Engineer: The target is an ABC transporter from Aquifex aeolicus, possibly a single domain of it.

Target sequence: MNFKAVIKEVRLKSEHGYTNNFPSGDTLFIELDVEAKEDLQDVVAGILIRDRFGQDIFGINTYLMEKKVELKKGKYLFTFKMPLNLAPGKYTLTVALHKGMDHAQECYHWIDNVCNFEVNGFKKEQFVGVCYLPTEFNYRKIPKLHHHHHH

Starting binder: SRFDRIMRRVYRGLLRVLRRRGLLSRRRRRRLRREFRAFREYARESFGDRIDRDREVLRRVAREFVSGSLYMISGLSRRDRRAIVRELMRLV

Predicted complex (target, then binder):
């Protein structure tokens, strides 16, 4: 890590204020206070959510979102907003800033397990398993096949 | 300072672990030295004198250094990275 850009603070927020506790289906805001120490092009910011066993649950970054990020020297607020469609449980957050899609070439700052959060109960759809996948259900009776020439 | 002493111990430990696992080349050692220097500057700027006064801050900073350094190293499983972090944090 070379710290040409620095993550100064990470905060978690619902629509009702700062919190590290959410019901499933709530809106999660992840705020990163970022300082660019110089002018930087092709900046990629990313997040990764893991469960309490260290399993990767969901990761995304500005490159995958097709959002171009260019910073002049200065301070910024980065915000990731998502529906938190995760099952109740304990989770960790990892955050990163790097140049371009290949983080192995130049990493500005990477903080593993920068904070924890909990999901408790359900705000919206109840489900079992790991996460909610929007699902539609319908049914119809299959007509009985009729042969008029015999039987 | 207490920070400098402990971070140098952790840095040397990291090099030992990587050498033991066949993951320490001359190029990687040079990169890690450069990154260790940069990390110390970042830590002093970000945490000020708390890094010497507050043991929990020092432990958090040391863990960030180890985890961040391992993040850039291919050839380590997630399990291996966690094990190395635990080993090196015993030096703090």
């Amino acid at each position: 890590m070379n710290f040409k850009a620095v993550i100064k603070e990470v905060r978690l927020k619902s629509e009702h204020g700062y919190t590290n506790n959410f019901p499933s289906g709530d809106t999660l805001f992840i705020e990163l206070d970022v300082e660019a120490k110089e002018d930087l092009q092709d900046v990629v910011a990313g997040i990764l959510i893991r469960d309490r066993f260290g399993q990767d649950i969901f990761g995304i970054n500005t490159y995958l979102m097709e959002k171009k990020v260019e910073l002049k020297k200065g301070k910024y607020l980065f915000t990731f907003k998502m529906p938190l469609n995760l099952a109740p449980g304990k989770y960790t957050l990892t955050v990163a800033l790097h140049k371009g899609m290949d983080h192995a070439q130049e990493c500005y700052h990477w903080i593993d397990n920068v904070c924890n959060f909990e999901v408790n109960g359900f705000k919206k759809e109840q489900f079992v398993g790991v996460c909610y996948l929007p699902t539609e259900f319908n049914y119809r009776k299959i007509p009985k096949l009729h042969h008029h020439h015999h039987h | 300072s207490r920070f400098d002493r402990i971070m140098r111990r952790v840095y040397r430990g990291l090099l030992r672990v990587l050498r033991r696992r066949g993951l320490l080349s001359r190029r990687r050692r040079r990169r890690l030295r450069r990154e260790f220097r940069a990390f110390r500057e970042y830590a002093r700027e970000s945490f000020g004198d708390r890094i010497d006064r507050d043991r929990e801050v020092l432990r958090r900073v040391a863990r960030e250094f180890v985890s961040g350094s391992l993040y850039m190293i291919s050839g380590l499983s997630r399990r291996d990275r966690r094990a190395i972090v635990r080993e090196l944090m015993r030096l703090v």

Analyst: All structures and binding effects here are predicted by a model, not measured in a laboratory.

Engineer: What does the first step, Y71H+M72E, do to the binder?

Analyst: The modelled interface improves, making this the incumbent. H71, in helix 4, keeps tyrosine's contacts with target H103 and W110 but loses C107. In the adjoining loop, methionine lay against target A104 and C107; glutamate keeps C107 and hydrogen-bonds to the target's M1 backbone. That bond may help, though neither substitution is tested alone.

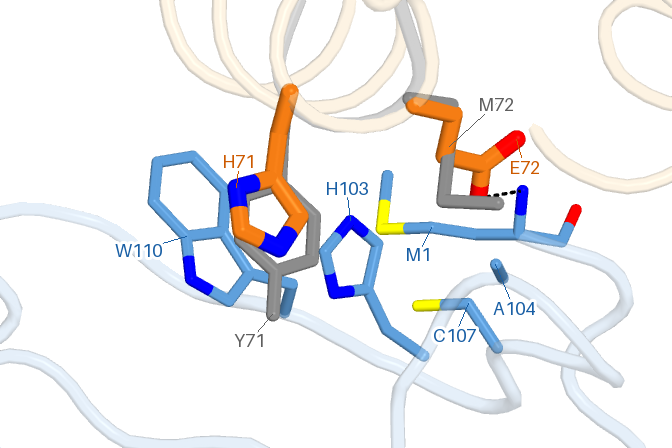
Y71H+M72E by target M1, H103, A104, C107 and W110, with old side chains gray, new ones orange and target residues blue. Only one of the repeated predictions is pictured each time, with dashes for its possible hydrogen bonds; some don't hold up in repeat predictions, and the text doesn't count them.

Engineer: And Y42K+E72L?

Analyst: This is far less likely to bind, by the model, which cannot place it reliably. Y42, in helix 2, nestles against target F3, V6 and H109 and hydrogen-bonds to H109. Lysine lacks its ring, and leucine cannot make E72's hydrogen bond, so either could be responsible.

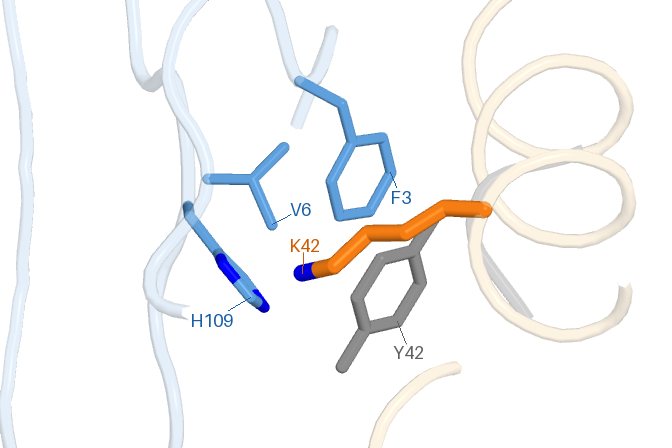
Y42K, laid onto the earlier design's pose, by target F3, V6 and H109.

Engineer: How about F39M+H71S?

Analyst: The modelled interface deteriorates. In helix 2, F39 touched target M1 and F3; methionine keeps only F3. S71 still meets target W110 and forms a backbone hydrogen bond with H103, but binder Y42 loses its bond to H109. Removing both rings may loosen the fit.

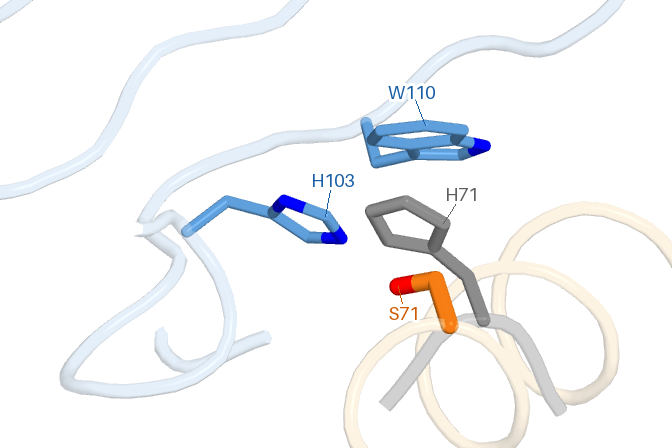
H71S beside target H103 and W110.

Engineer: What happens with Y42M+H71Y?

Analyst: Predicted binding becomes far less likely, and no dependable pose emerges. The starting binder docked with Y71, so suspicion falls on M42, which offers neither ring nor hydroxyl to the target's F3, V6 and H109.

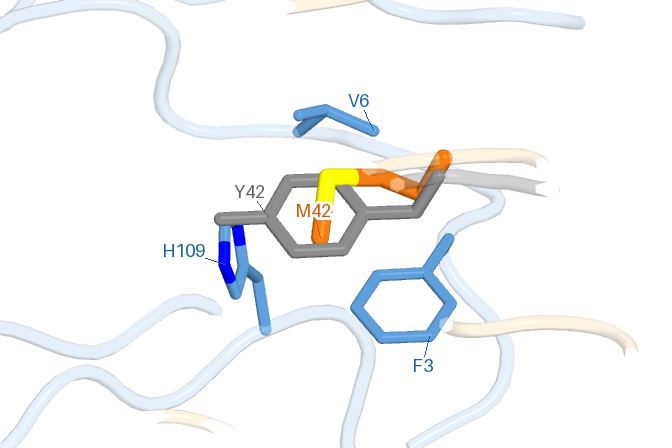
Y42M beside target F3, V6 and H109.

Engineer: And H71W alone?

Analyst: It is less likely to bind, by the model. Tryptophan keeps target H103 and W110, adds A96 and C107, and makes a backbone hydrogen bond with H103. These richer contacts don't explain the decline.

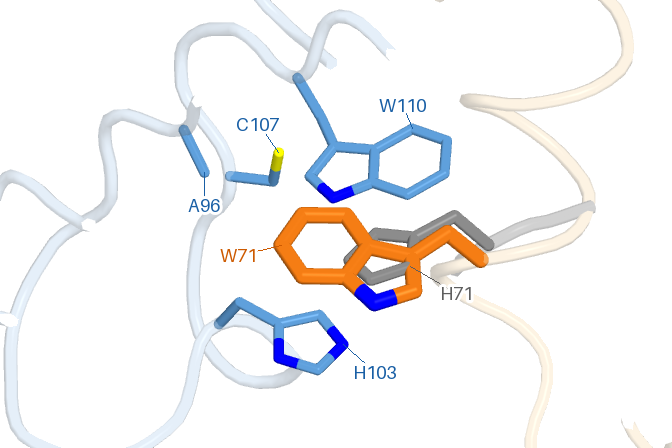
H71W among target A96, H103, C107 and W110.

Engineer: What about A38M+E72A?

Analyst: The modelled interface worsens. Methionine extends position 38's reach, in helix 2, from target F3 to N2 as well. Alanine gives up E72's contacts with target M1 and C107, hydrogen bond included, which may outweigh that gain.

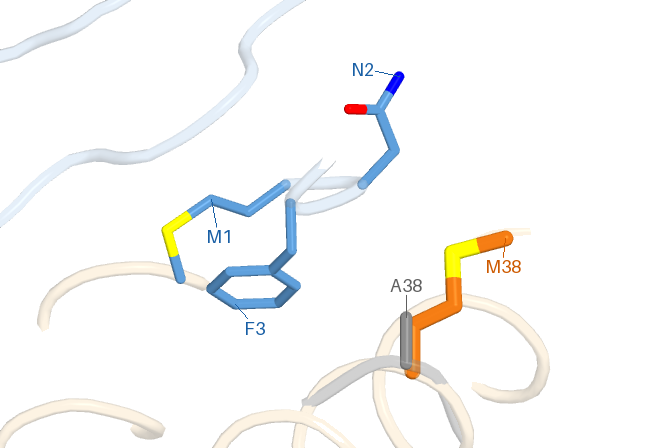
A38M near target M1, N2 and F3.

Engineer: How does E35A+H71F fare?

Analyst: The model rates binding less likely. Binder E35, in helix 2, hydrogen-bonded to the target's M1 backbone, whereas alanine only grazes M1. F71 meets target H103 and W110 as histidine did, but without polar ring atoms. Either loss could matter.

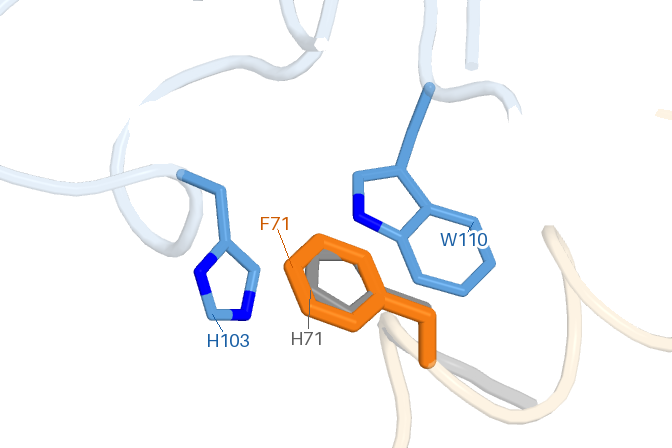
H71F against target H103 and W110.

Engineer: And E35A+E72G?

Analyst: The modelled interface deteriorates sharply, leaving no trustworthy pose. Both glutamates that bonded to the target's M1 backbone are gone, and glycine may also slacken the loop. E35A still docked alongside H71F, which suggests E72G or the combination is the trouble.

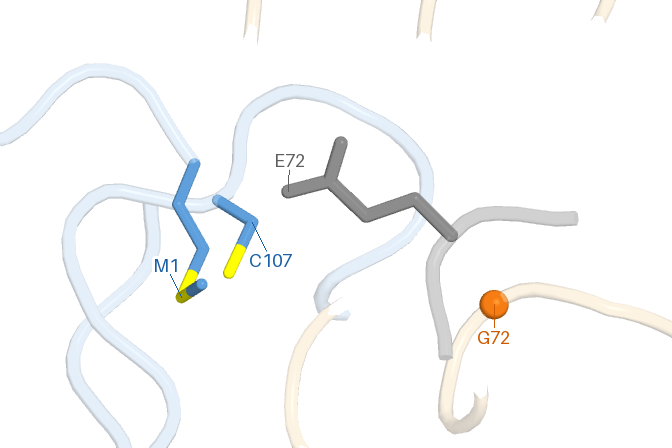
E72G near target M1 and C107.

Engineer: What does E35Q+Y42F give?

Analyst: A binder far less likely to bind, by the model, with its placement uncertain. Glutamine can still hydrogen-bond, while phenylalanine keeps the ring but drops the hydroxyl. That hints that Y42's bond to target H109 matters, though E35Q could contribute.

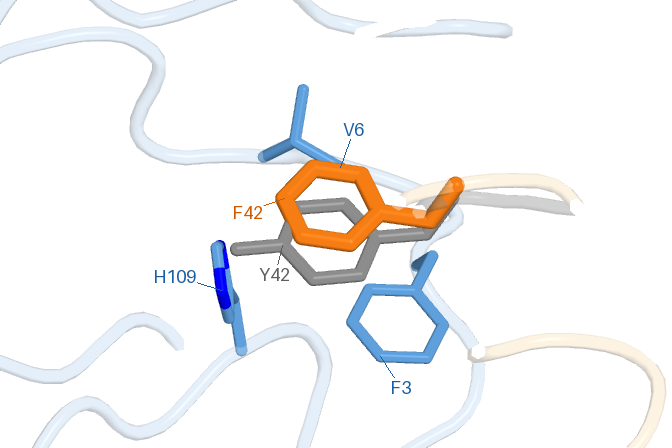
Y42F beside target F3, V6 and H109.

Engineer: How about H71W+R78L?

Analyst: The modelled interface deteriorates. In helix 5, R78 had a salt bridge with target D56 and a hydrogen bond to the G54 backbone; leucine merely brushes R50 and G54. W71 lies against target A104, C107 and W110. Binder E72 loses its M1 bond and C107 contact, while R82 gains a bond to the target's F53 backbone. H71W was already unfavorable alone, so leucine's share is unclear.

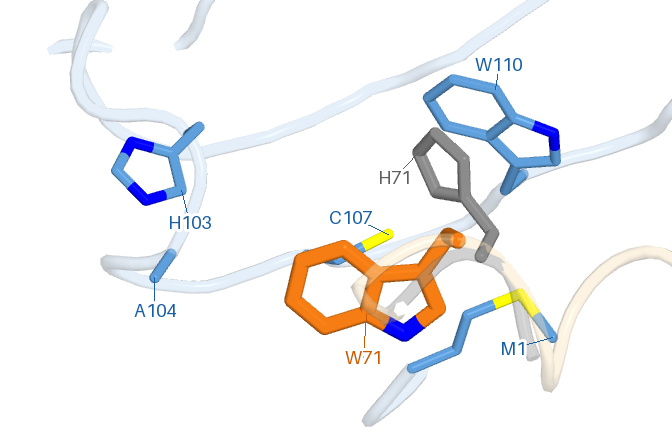
H71W near target M1, H103, A104, C107 and W110.

Engineer: And S46Q?

Analyst: It is more likely to bind, by the model, and becomes the incumbent. Serine, in helix 2, scarcely reached target K8. The longer glutamine hydrogen-bonds to both K8's backbone and its side chain, which probably explains the gain.

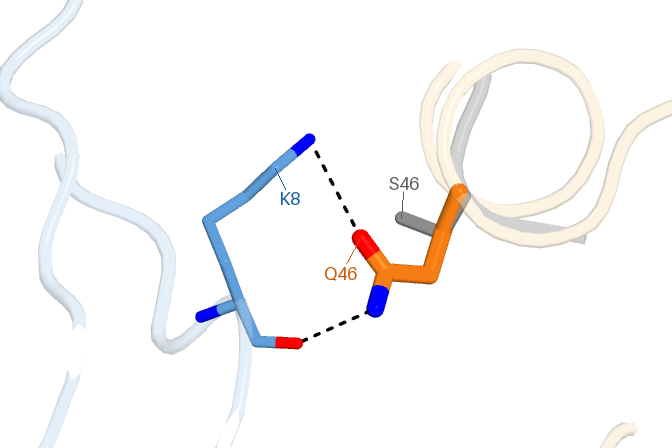
S46Q beside target K8.

Engineer: What does D80E do?

Analyst: The modelled interface is essentially unchanged, so the incumbent stays. Neither acidic side chain at this helix 5 position keeps in contact with the target.

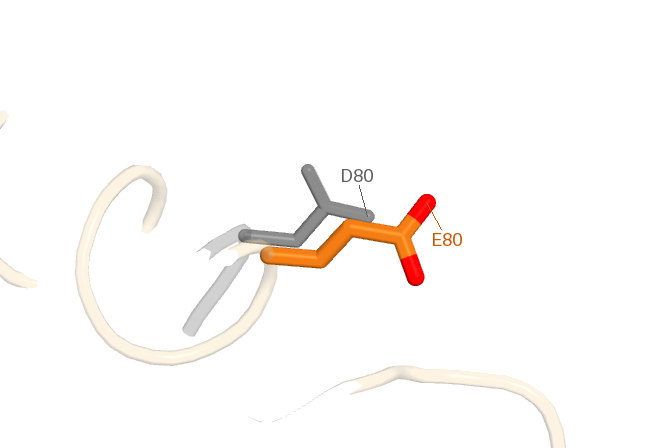
D80E, with no target residue close enough to draw.

Engineer: And Y42G+E72S?

Analyst: Binding is far less likely in the model, which settles on no clear pose. Glycine removes the side chain that met target F3, V6 and H109 and may weaken the helix. Serine is probably too short for E72's bond to target M1.

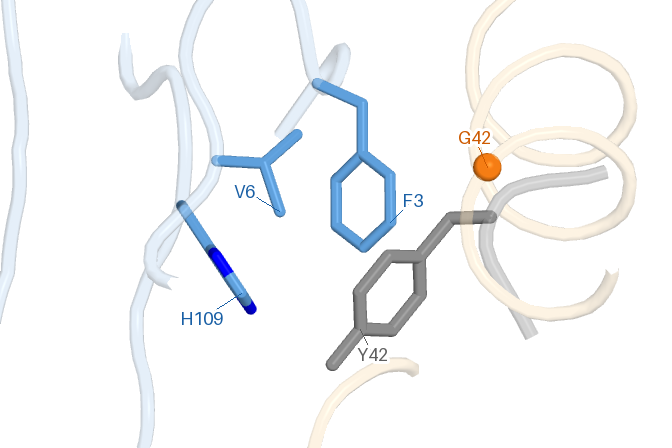
Y42G near target F3, V6 and H109.

Engineer: What about Y42K+E45K?

Analyst: The modelled interface deteriorates greatly, and the docking is unreliable. Besides losing the tyrosine, helix 2 loses E45's salt bridge with target K37. Lysine might suit the target's nearby E35, but it would repel K37. The two substitutions' effects cannot be separated.

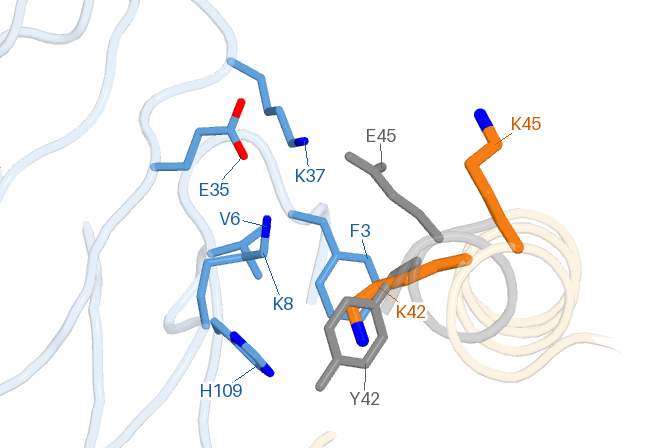
Y42K+E45K near target F3, V6, K8, E35, K37 and H109.

Engineer: How does Q46F fare?

Analyst: By the model, it is far less likely to bind. Phenylalanine rests against target K8 but cannot make glutamine's hydrogen bonds. With the serine result, this suggests the position needs both reach and polarity.

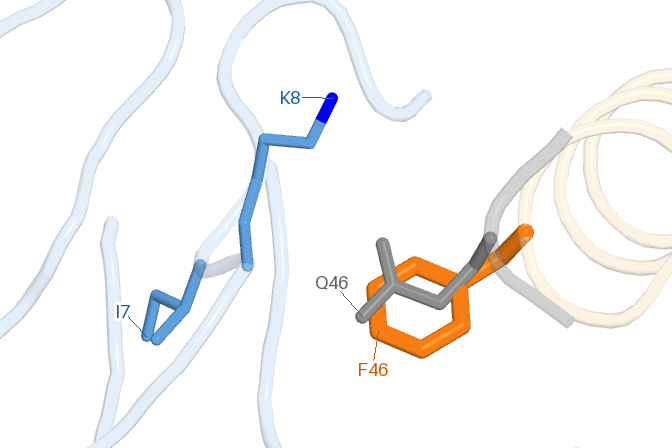
Q46F by target I7 and K8.

Engineer: And E35V+R78Y?

Analyst: The modelled interface improves, giving a new incumbent. Valine gives up the bond to target M1 and hardly touches it. Y78 trades the D56 salt bridge and G54 hydrogen bond for close contact with target R50 and G54 and a hydrogen bond to N113. It also removes a positive charge beside R50, a plausible benefit, though neither substitution is isolated. Elsewhere, binder Q46, S67 and H71 settle against target K8, D112 and C107 respectively, while F39 leaves M1 and E72 leaves C107.

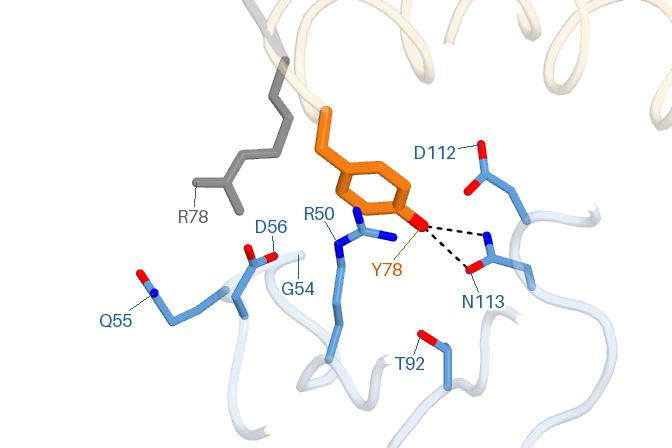
R78Y among target R50, G54, D56, D112 and N113.

Engineer: What does R60K change?

Analyst: Predicted binding stays about level, and the incumbent is kept. This helix 4 position remains positive and has no lasting target contact either way.

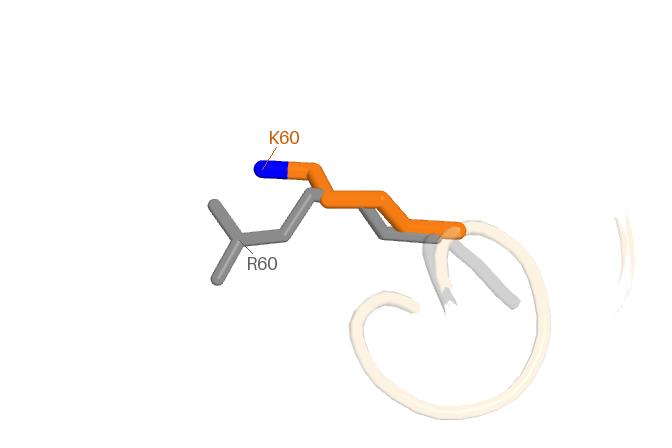
R60K, with no target residue near enough to show.

Engineer: And R82Q?

Analyst: The model finds it more likely to bind, so it is carried forward. In helix 5, arginine hydrogen-bonded to the target's F53 backbone; glutamine bonds to N113 instead, joining binder Y78. The new partner may help, as may shedding positive charge near target R52.

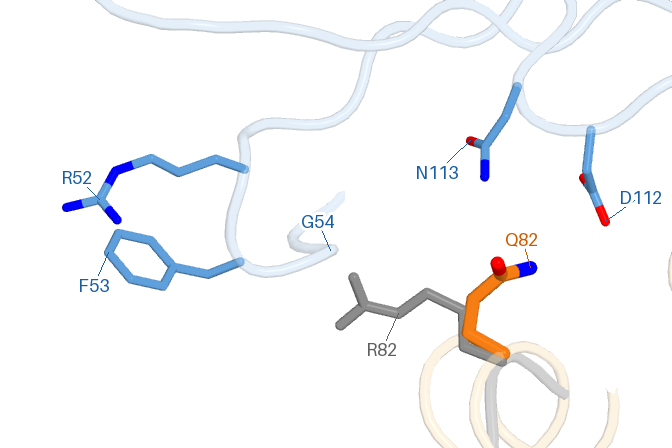
R82Q near target R52, F53, G54, D112 and N113.

Engineer: Which design is best overall?

Analyst: That one, carrying E35V+S46Q+Y71H+M72E+R78Y+R82Q. The model is confident of its interface and rates it far more likely to bind than the starting binder.

Final binder: SRFDRIMRRVYRGLLRVLRRRGLLSRRRRRRLRRVFRAFREYAREQFGDRIDRDREVLRRVAREFVSGSLHEISGLSYRDRQAIVRELMRLV

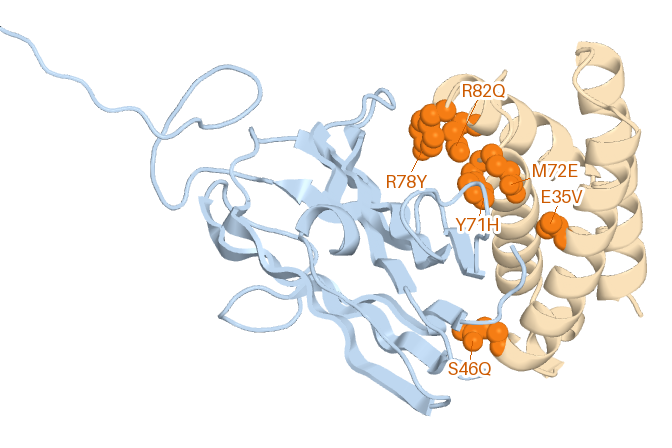
The final complex, with the target pale blue, the binder pale orange and side chains that differ from the start as orange spheres.

Engineer: So what does this target want from a binder?

Analyst: In helix 2, the predictions favor tyrosine at 42 against target F3, V6 and H109, with A38 and F39 also covering F3. Glutamate at 45 pairs with target K37, and position 46 favors a long, neutral hydrogen-bonding side chain for K8.

In helix 4, the favored design has E64 bonding to target H109, S67 bonding to D112, and compact histidine at 71 against C107 and W110. In helix 5, Y78 and Q82 bond to target N113, while R81 forms a salt bridge with D112. The bonds to target M1 seem less essential: binder position 35 accepts valine, and E72 ends without a steady contact, although every design replacing that glutamate fared worse.

The predictions argue against phenylalanine at 46, tryptophan at 71 and replacing Y42. Every Y42 variant lost its pose, though each also carried another substitution. Conservative swaps at 60 and 80, which lack steady target contacts, offer no predicted gain.